The site on this target, a PEP-CTERM protein-sorting domain-containing protein from Planctomycetota, posed a mixed chemical problem. A binder had to satisfy the polar backbone of an exposed strand while covering a greasy helical stretch that ends in arginines. All structures and effects described here were computed, and none was measured in an experiment.

Target sequence: MKTFRFITACVAVGLIANAAQAGVSVNLGGGWQASFADETLVSVVVDSIGSDYIAIEISKDFTQPPNEAGIFPGIDITFTQVAGDAVTVPNIVILDESVTNLTGTDWTDYHMNLLSDGIAWFDVADSAGFSMLPFAFSSFSDPGNVFGDPNKATALDAVGGVVFNNASFFPGAGNGELVISVDLASGKDGASFVLEQIPTPEPATLALLAMGGLLLRRRRTA

Starting minibinder: QKRKYKFIQVPKEGYIQMIRVMFNYYGLDPEDMKEAVEDVQNMDDAEYAEFFAEQAEIVKEALNQ

A model of the two together, with the target as the first chain:
């Protein structure tokens, strides 16, 4: 009797958990759809569609504080191919972003990750001018060695700066753009990948080591 | 395995602003901040590019911990 009620509750909880990840879907054009949990916190706006790209602007408000371990919840945007390969553009171009810190905590770093099962990457050369100011140090990498190609990154990490609580910063301000390329020929019948963006706590050690490098240079030049 | 990093060089003015913000944020000595800012301000383009590359190596080592 109690076991029967428990089984029913587990099924209902499972269905609710799956539905809670559905969120909002927006048809972008170019064969792509964007999905995210909360349209009051995330906006994706199409600027233009070319023969091989779709250009977008993203707005995000981070409103959740870090958990007890100091880990912030990220914001995920899922890109899903919703048209055939012949009419789907292989490049998603982020022209700029507006990112607002309403988490109650200052950020000293910011991270973007592509979770793609090997089908999508940041094109490093085409993204070379993409600004992550106020962070002085931003870099592309491929942490899992997914591609083995220096031009194909799965992470963009920004450190050496502060985004204060109640402030915004603007990735891509200026002329640069962030290019995500997709392997549509992989045969994965409707490609899909996640752009995860997350502030994380950075130990004061990284900031002090960067400052210490400047101070150490001064001593040696004397 | 250590991560391979490809750093994007920021404009000198962006680096200087980082120095001002970070020194104030961590409560570091204002005279050290002033000297660091002046040092970067006085670099020509070639000096700044070399300096930035040196700082990026220090950051890379810290990220690999």

The binder's N-terminal loop ran along the target's strand, with Lys6 and Ile8 making backbone hydrogen bonds to Phe140 and Ser138. Its helices gathered around target Phe137 and the hydrophobic stretch from Leu206 to Leu214. Each candidate was built on the best design so far, called the reference, and compared with it.

Tyr5Ser + Tyr15Leu + Asp39Gln was predicted to diminish binding. Ser5 only grazed the strand where tyrosine had packed on target Ser139, while Leu15 still reached Phe137. Neutral Gln39, in helix 2, lost the salt bridge to target Arg218, and binder Tyr26 left Ala207. Lost packing and lost charge pairing were both plausible causes.

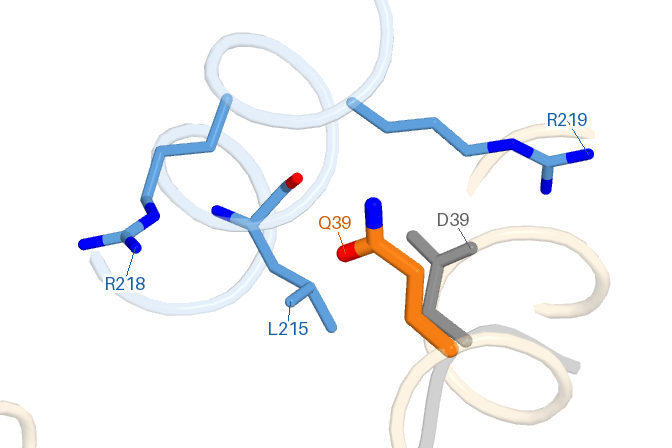
Asp39Gln near target Leu215, Arg218 and Arg219, with the old side chain gray, the new one orange and target residues blue. Each close-up shows one of several predicted models, with close polar atoms joined by dashes; the text follows the consensus of the predictions, so the two can differ.

Gln55Pro was predicted to diminish binding sharply. The glutamine, in helix 3, had rested against target Phe137 and Leu214, and the variant could not be placed reliably. Proline lacks a backbone NH and probably disrupted the helix.

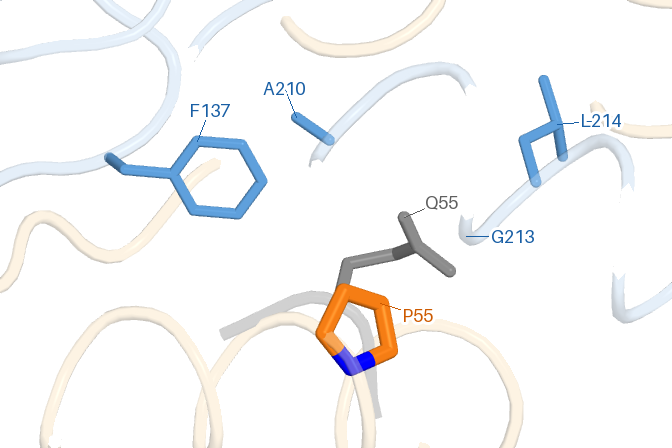
Gln55Pro laid onto the reference pose, with target Phe137, Ala210, Gly213 and Leu214.

With Phe7Tyr, predicted binding fell. The phenylalanine had packed on target Phe137 and Ser139, whereas tyrosine merely brushed Ser138, and binder Arg3 lost Pro143. The added hydroxyl may have been hard to accommodate, shifting the loop.

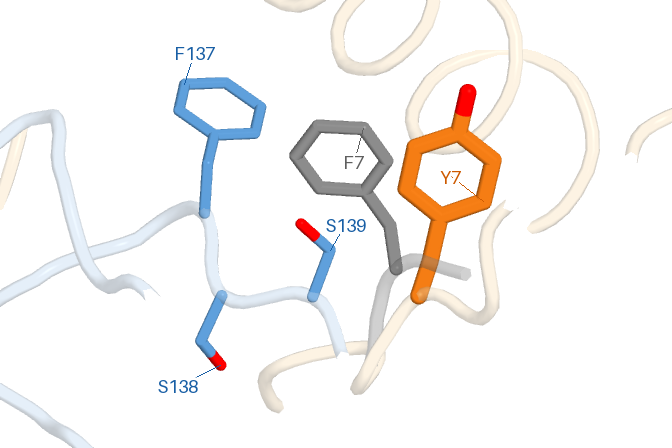
Phe7Tyr beside target Phe137, Ser138 and Ser139.

Val10Pro + Lys34Glu + Leu63Met was predicted to boost binding and became the reference. Pro10 kept target Ala136 but gave up Leu133, position 34 made no lasting contact either way, and Met63 traded packing on Leu206 for glancing contacts with Ser139, Asp157 and Val159. These contacts did not explain the gain. Proline may have stiffened the loop, but no edit could be credited alone.

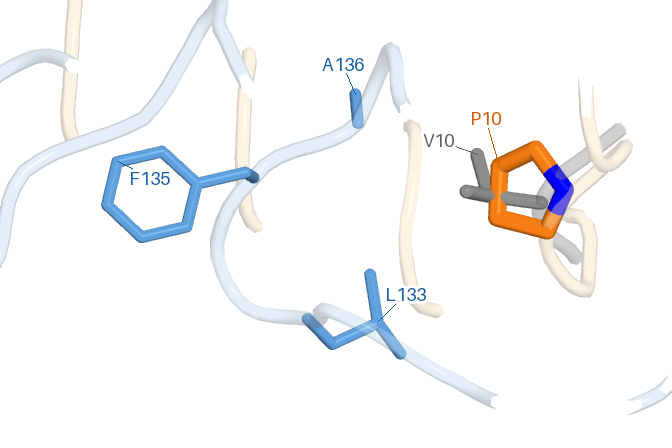
Val10Pro with target Leu133, Phe135 and Ala136.

Pro11Tyr brought a steep drop in predicted binding. This loop proline had only skimmed target Leu133, yet without it no convincing complex formed in the model. Its role may have been to shape the path into helix 1.

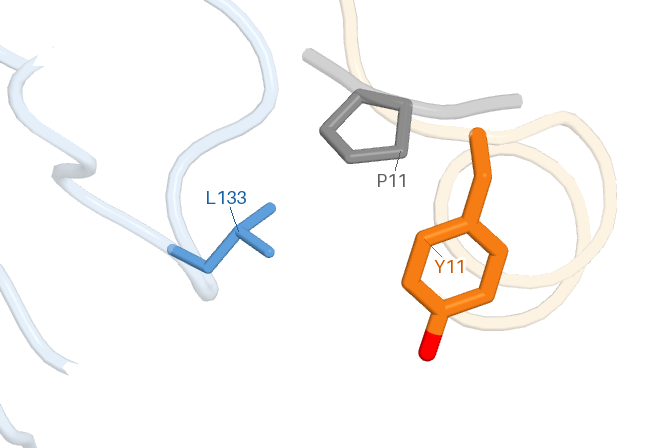
Pro11Tyr near target Leu133.

Ala56His was predicted to diminish binding severely. The alanine, in helix 3, had been in faint contact with target Phe137, and the histidine variant had no dependable placement. There was perhaps too little room for a ring.

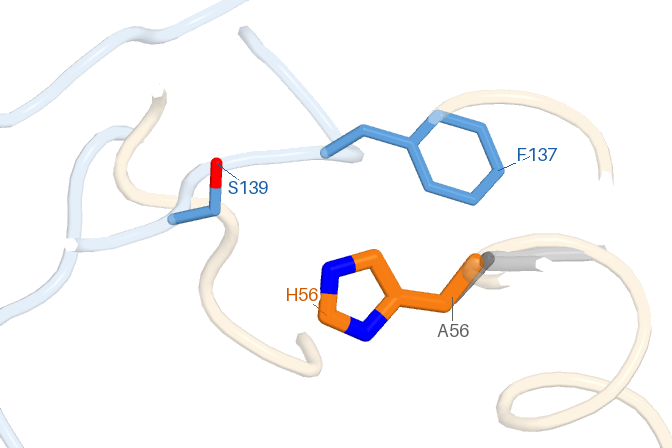
Ala56His laid onto the reference pose, with target Phe137 and Ser139.

Tyr15Phe left predicted binding essentially unchanged and was not kept. The helix 1 ring still lay against target Phe137 and now also met Ala136, suggesting that the hydroxyl was dispensable.

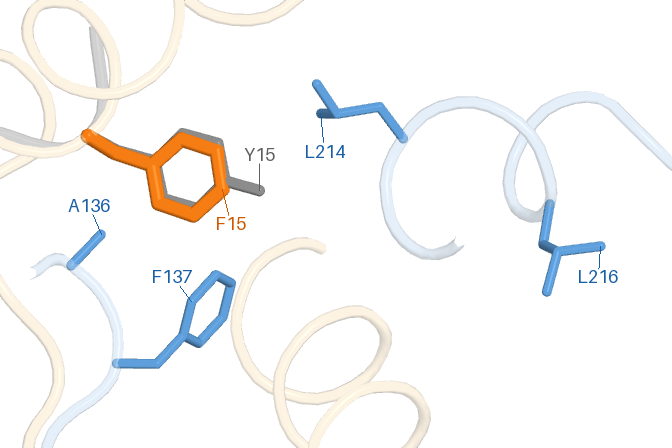
Tyr15Phe with target Ala136, Phe137, Leu214 and Leu216.

For Ala56Ile, the prediction was much diminished binding. Alanine's light touch on target Phe137 gave way to an uncertain binding mode. Since both a polar ring and a branched hydrocarbon fared badly here, size was the likely problem.

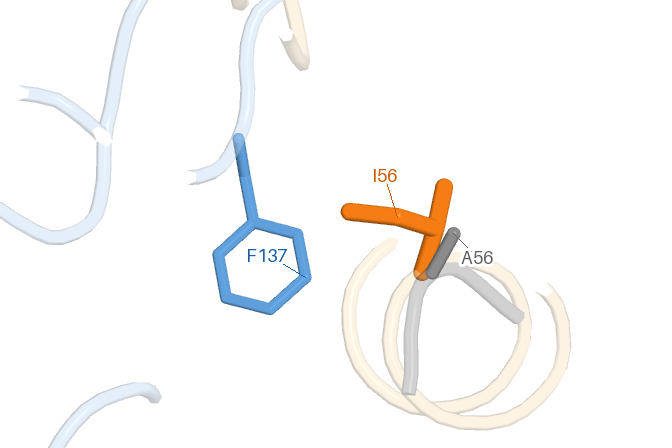
Ala56Ile laid onto the reference pose, with target Phe137.

Lys6Asp made no appreciable difference to predicted binding, so the reference stood. Packing on target Val124 and the backbone pairing with Phe140 were replaced by a backbone hydrogen bond to Ser139. Binder Tyr5 moved from Ser141 to Asp157, Phe7 gained Ser138 and Met63 gained Val159, which may have offset the losses.

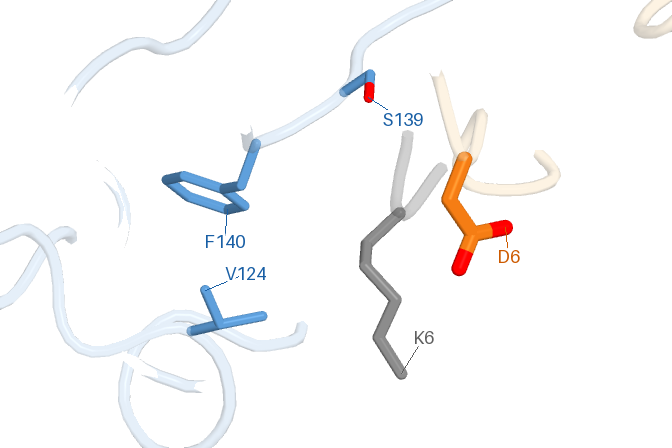
Lys6Asp with target Val124, Ser139 and Phe140.

Tyr5Ala was predicted to diminish binding. The ring had covered target Ser139 and Ser141, which alanine scarcely reached. Binder Arg3 lost Pro143 and Lys6 lost Val124, although Ala62 gained Leu206. Consistent with the earlier serine variant, a small side chain seemed unable to steady the loop on the strand.

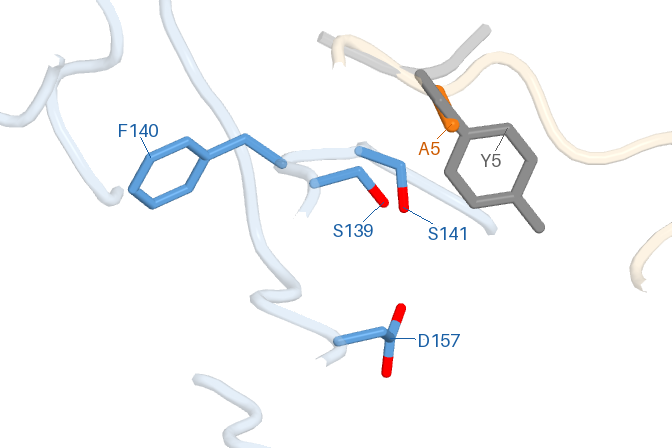
Tyr5Ala with target Ser139, Phe140, Ser141 and Asp157.

Predicted binding dropped heavily with Gln55Glu. Glutamate still packed on target Phe137, but binder Tyr5 lost Ser141, and Lys6 lost both Val124 and its pairing with Phe140. A negative charge in these hydrophobic surroundings was probably costly to bury.

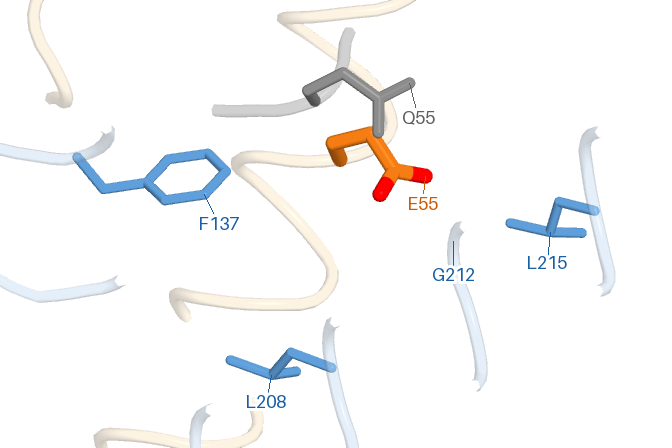
Gln55Glu with target Phe137, Leu208, Gly212 and Leu215.

Ala62Pro was predicted to diminish binding greatly. Alanine had held no stable target contact, proline just grazed Leu208, and binder Met63 picked up Val159. Such small changes did not account for the loss, which more likely came from distorting the end of helix 3.

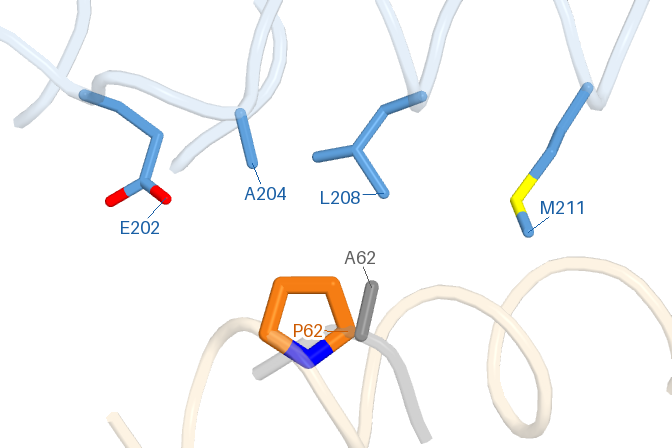
Ala62Pro with target Glu202, Ala204, Leu208 and Met211.

Phe23Met lowered predicted binding. Neither side chain at this helix 1 position touched the target consistently, although the phenylalanine had met Met211 in the starting design. The distant loop shifted much as it had with Lys6Asp, losing Val124 and the Phe140 pairing. That shift had been tolerated before, so the cause remained unclear, though the ring may have supported the binder's fold.

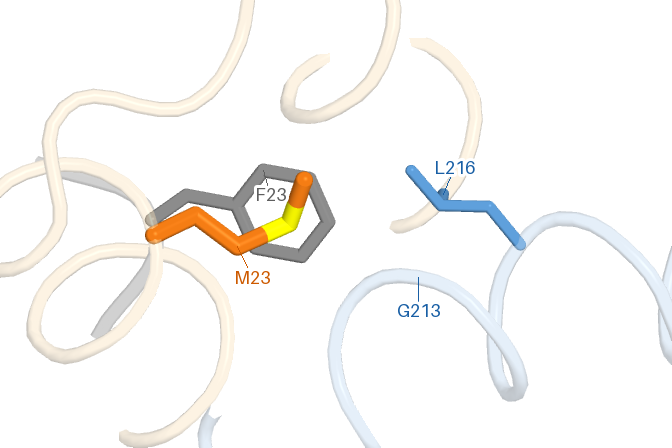
Phe23Met with target Gly213 and Leu216.

Lys6Thr was predicted to boost binding and was carried forward. Threonine preserved the packing on target Val124 and the backbone bond to Phe140, while binder Arg3 lost its salt bridge to Asp157. With no contact gained, one possible explanation was that β-branched threonine favors an extended backbone more than lysine or aspartate does.

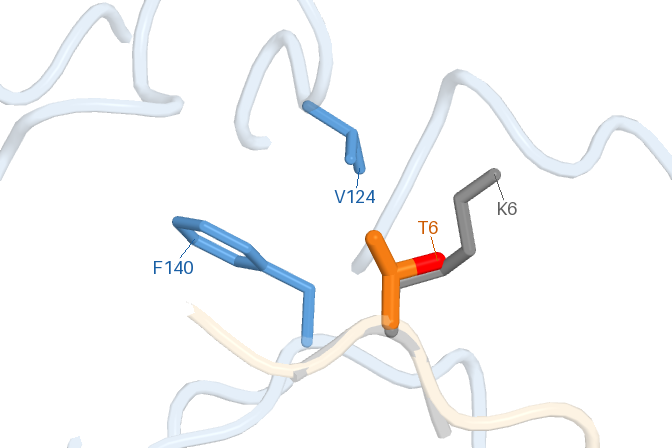
Lys6Thr with target Val124 and Phe140.

Lys4Asp boosted predicted binding and gave a new reference. Both side chains only skirted target Phe140 and Ser141, but binder Arg3 recovered its salt bridge to Asp157 and Tyr26 gained Met211. The benefit looked indirect, perhaps arising from less crowding of positive charge at the N-terminus.

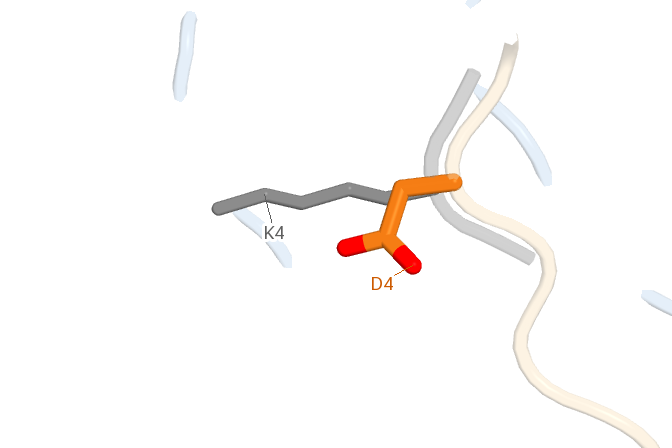
Lys4Asp, with no target residue close enough to be drawn.

Tyr5Leu + Met22Trp + Gln55Leu was predicted to diminish binding substantially. Leu5 kept only marginal contact with the target strand. Trp22 retained methionine's partners Gly161, Ala207 and Met211 and added a hydrogen bond to the Gly160 backbone, while Leu55 kept Phe137 and added Gly213. However, binder Arg3 lost Ser141, Pro10 lost Ala136 and Tyr15 lost Phe137. The local gains apparently came at the expense of the wider fit, though no single edit could be blamed.

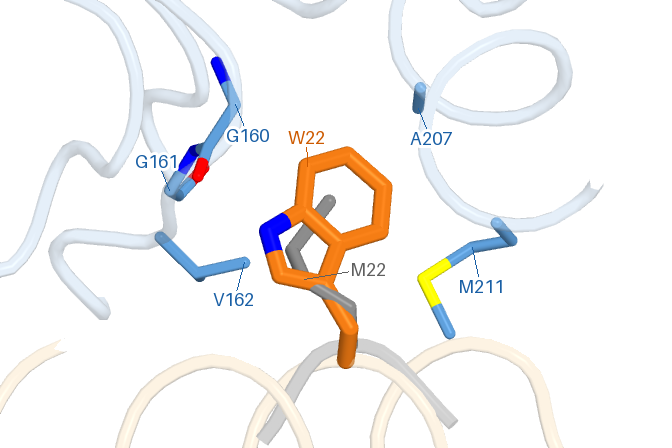
Met22Trp with target Gly160, Gly161, Val162, Ala207 and Met211.

The best design carried Lys4Asp + Lys6Thr + Val10Pro + Lys34Glu + Leu63Met. It had a confidently modelled interface and was predicted to bind far better than the start.

Final sequence: QKRDYTFIQPPKEGYIQMIRVMFNYYGLDPEDMEEAVEDVQNMDDAEYAEFFAEQAEIVKEAMNQ

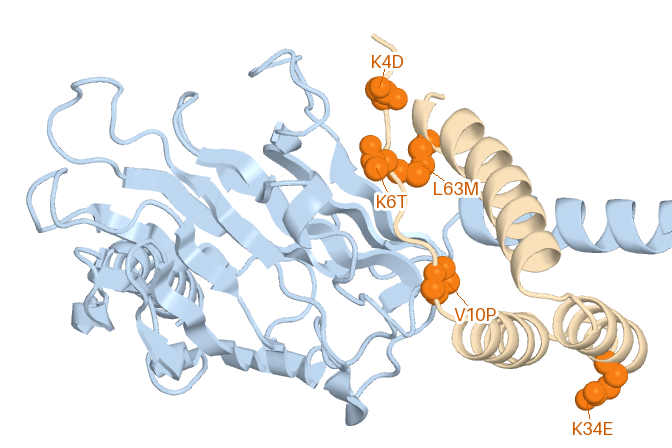
The final complex, with the target pale blue, the binder pale orange and the side chains that differ from the start as orange spheres.

The predictions favored an extended binder loop paired with the target strand through positions 6 and 8, with threonine at 6, tyrosine at 5, phenylalanine at 7 and aspartate at 4. Target Phe137 was best enclosed by Phe7, Phe52, Val59, a neutral Gln55 and either aromatic ring tried at 15. In the final model, binder Val21 and Tyr25 covered Val162 and Phe164, while Ile19, Met22, Phe23, Tyr26 and Phe51 supplied hydrophobic surface for Met211, Leu214 and their neighbors. Salt bridges sat at the rim, joining binder Arg3, Glu35 and Glu54 to target Asp157, Arg218 and Arg217, respectively. The predictions disfavored proline in helix 3, bulk at 56, negative charge at 55, a small residue at 5, a hydroxyl on the ring at 7, and the replacements tried for Pro11 and Phe23.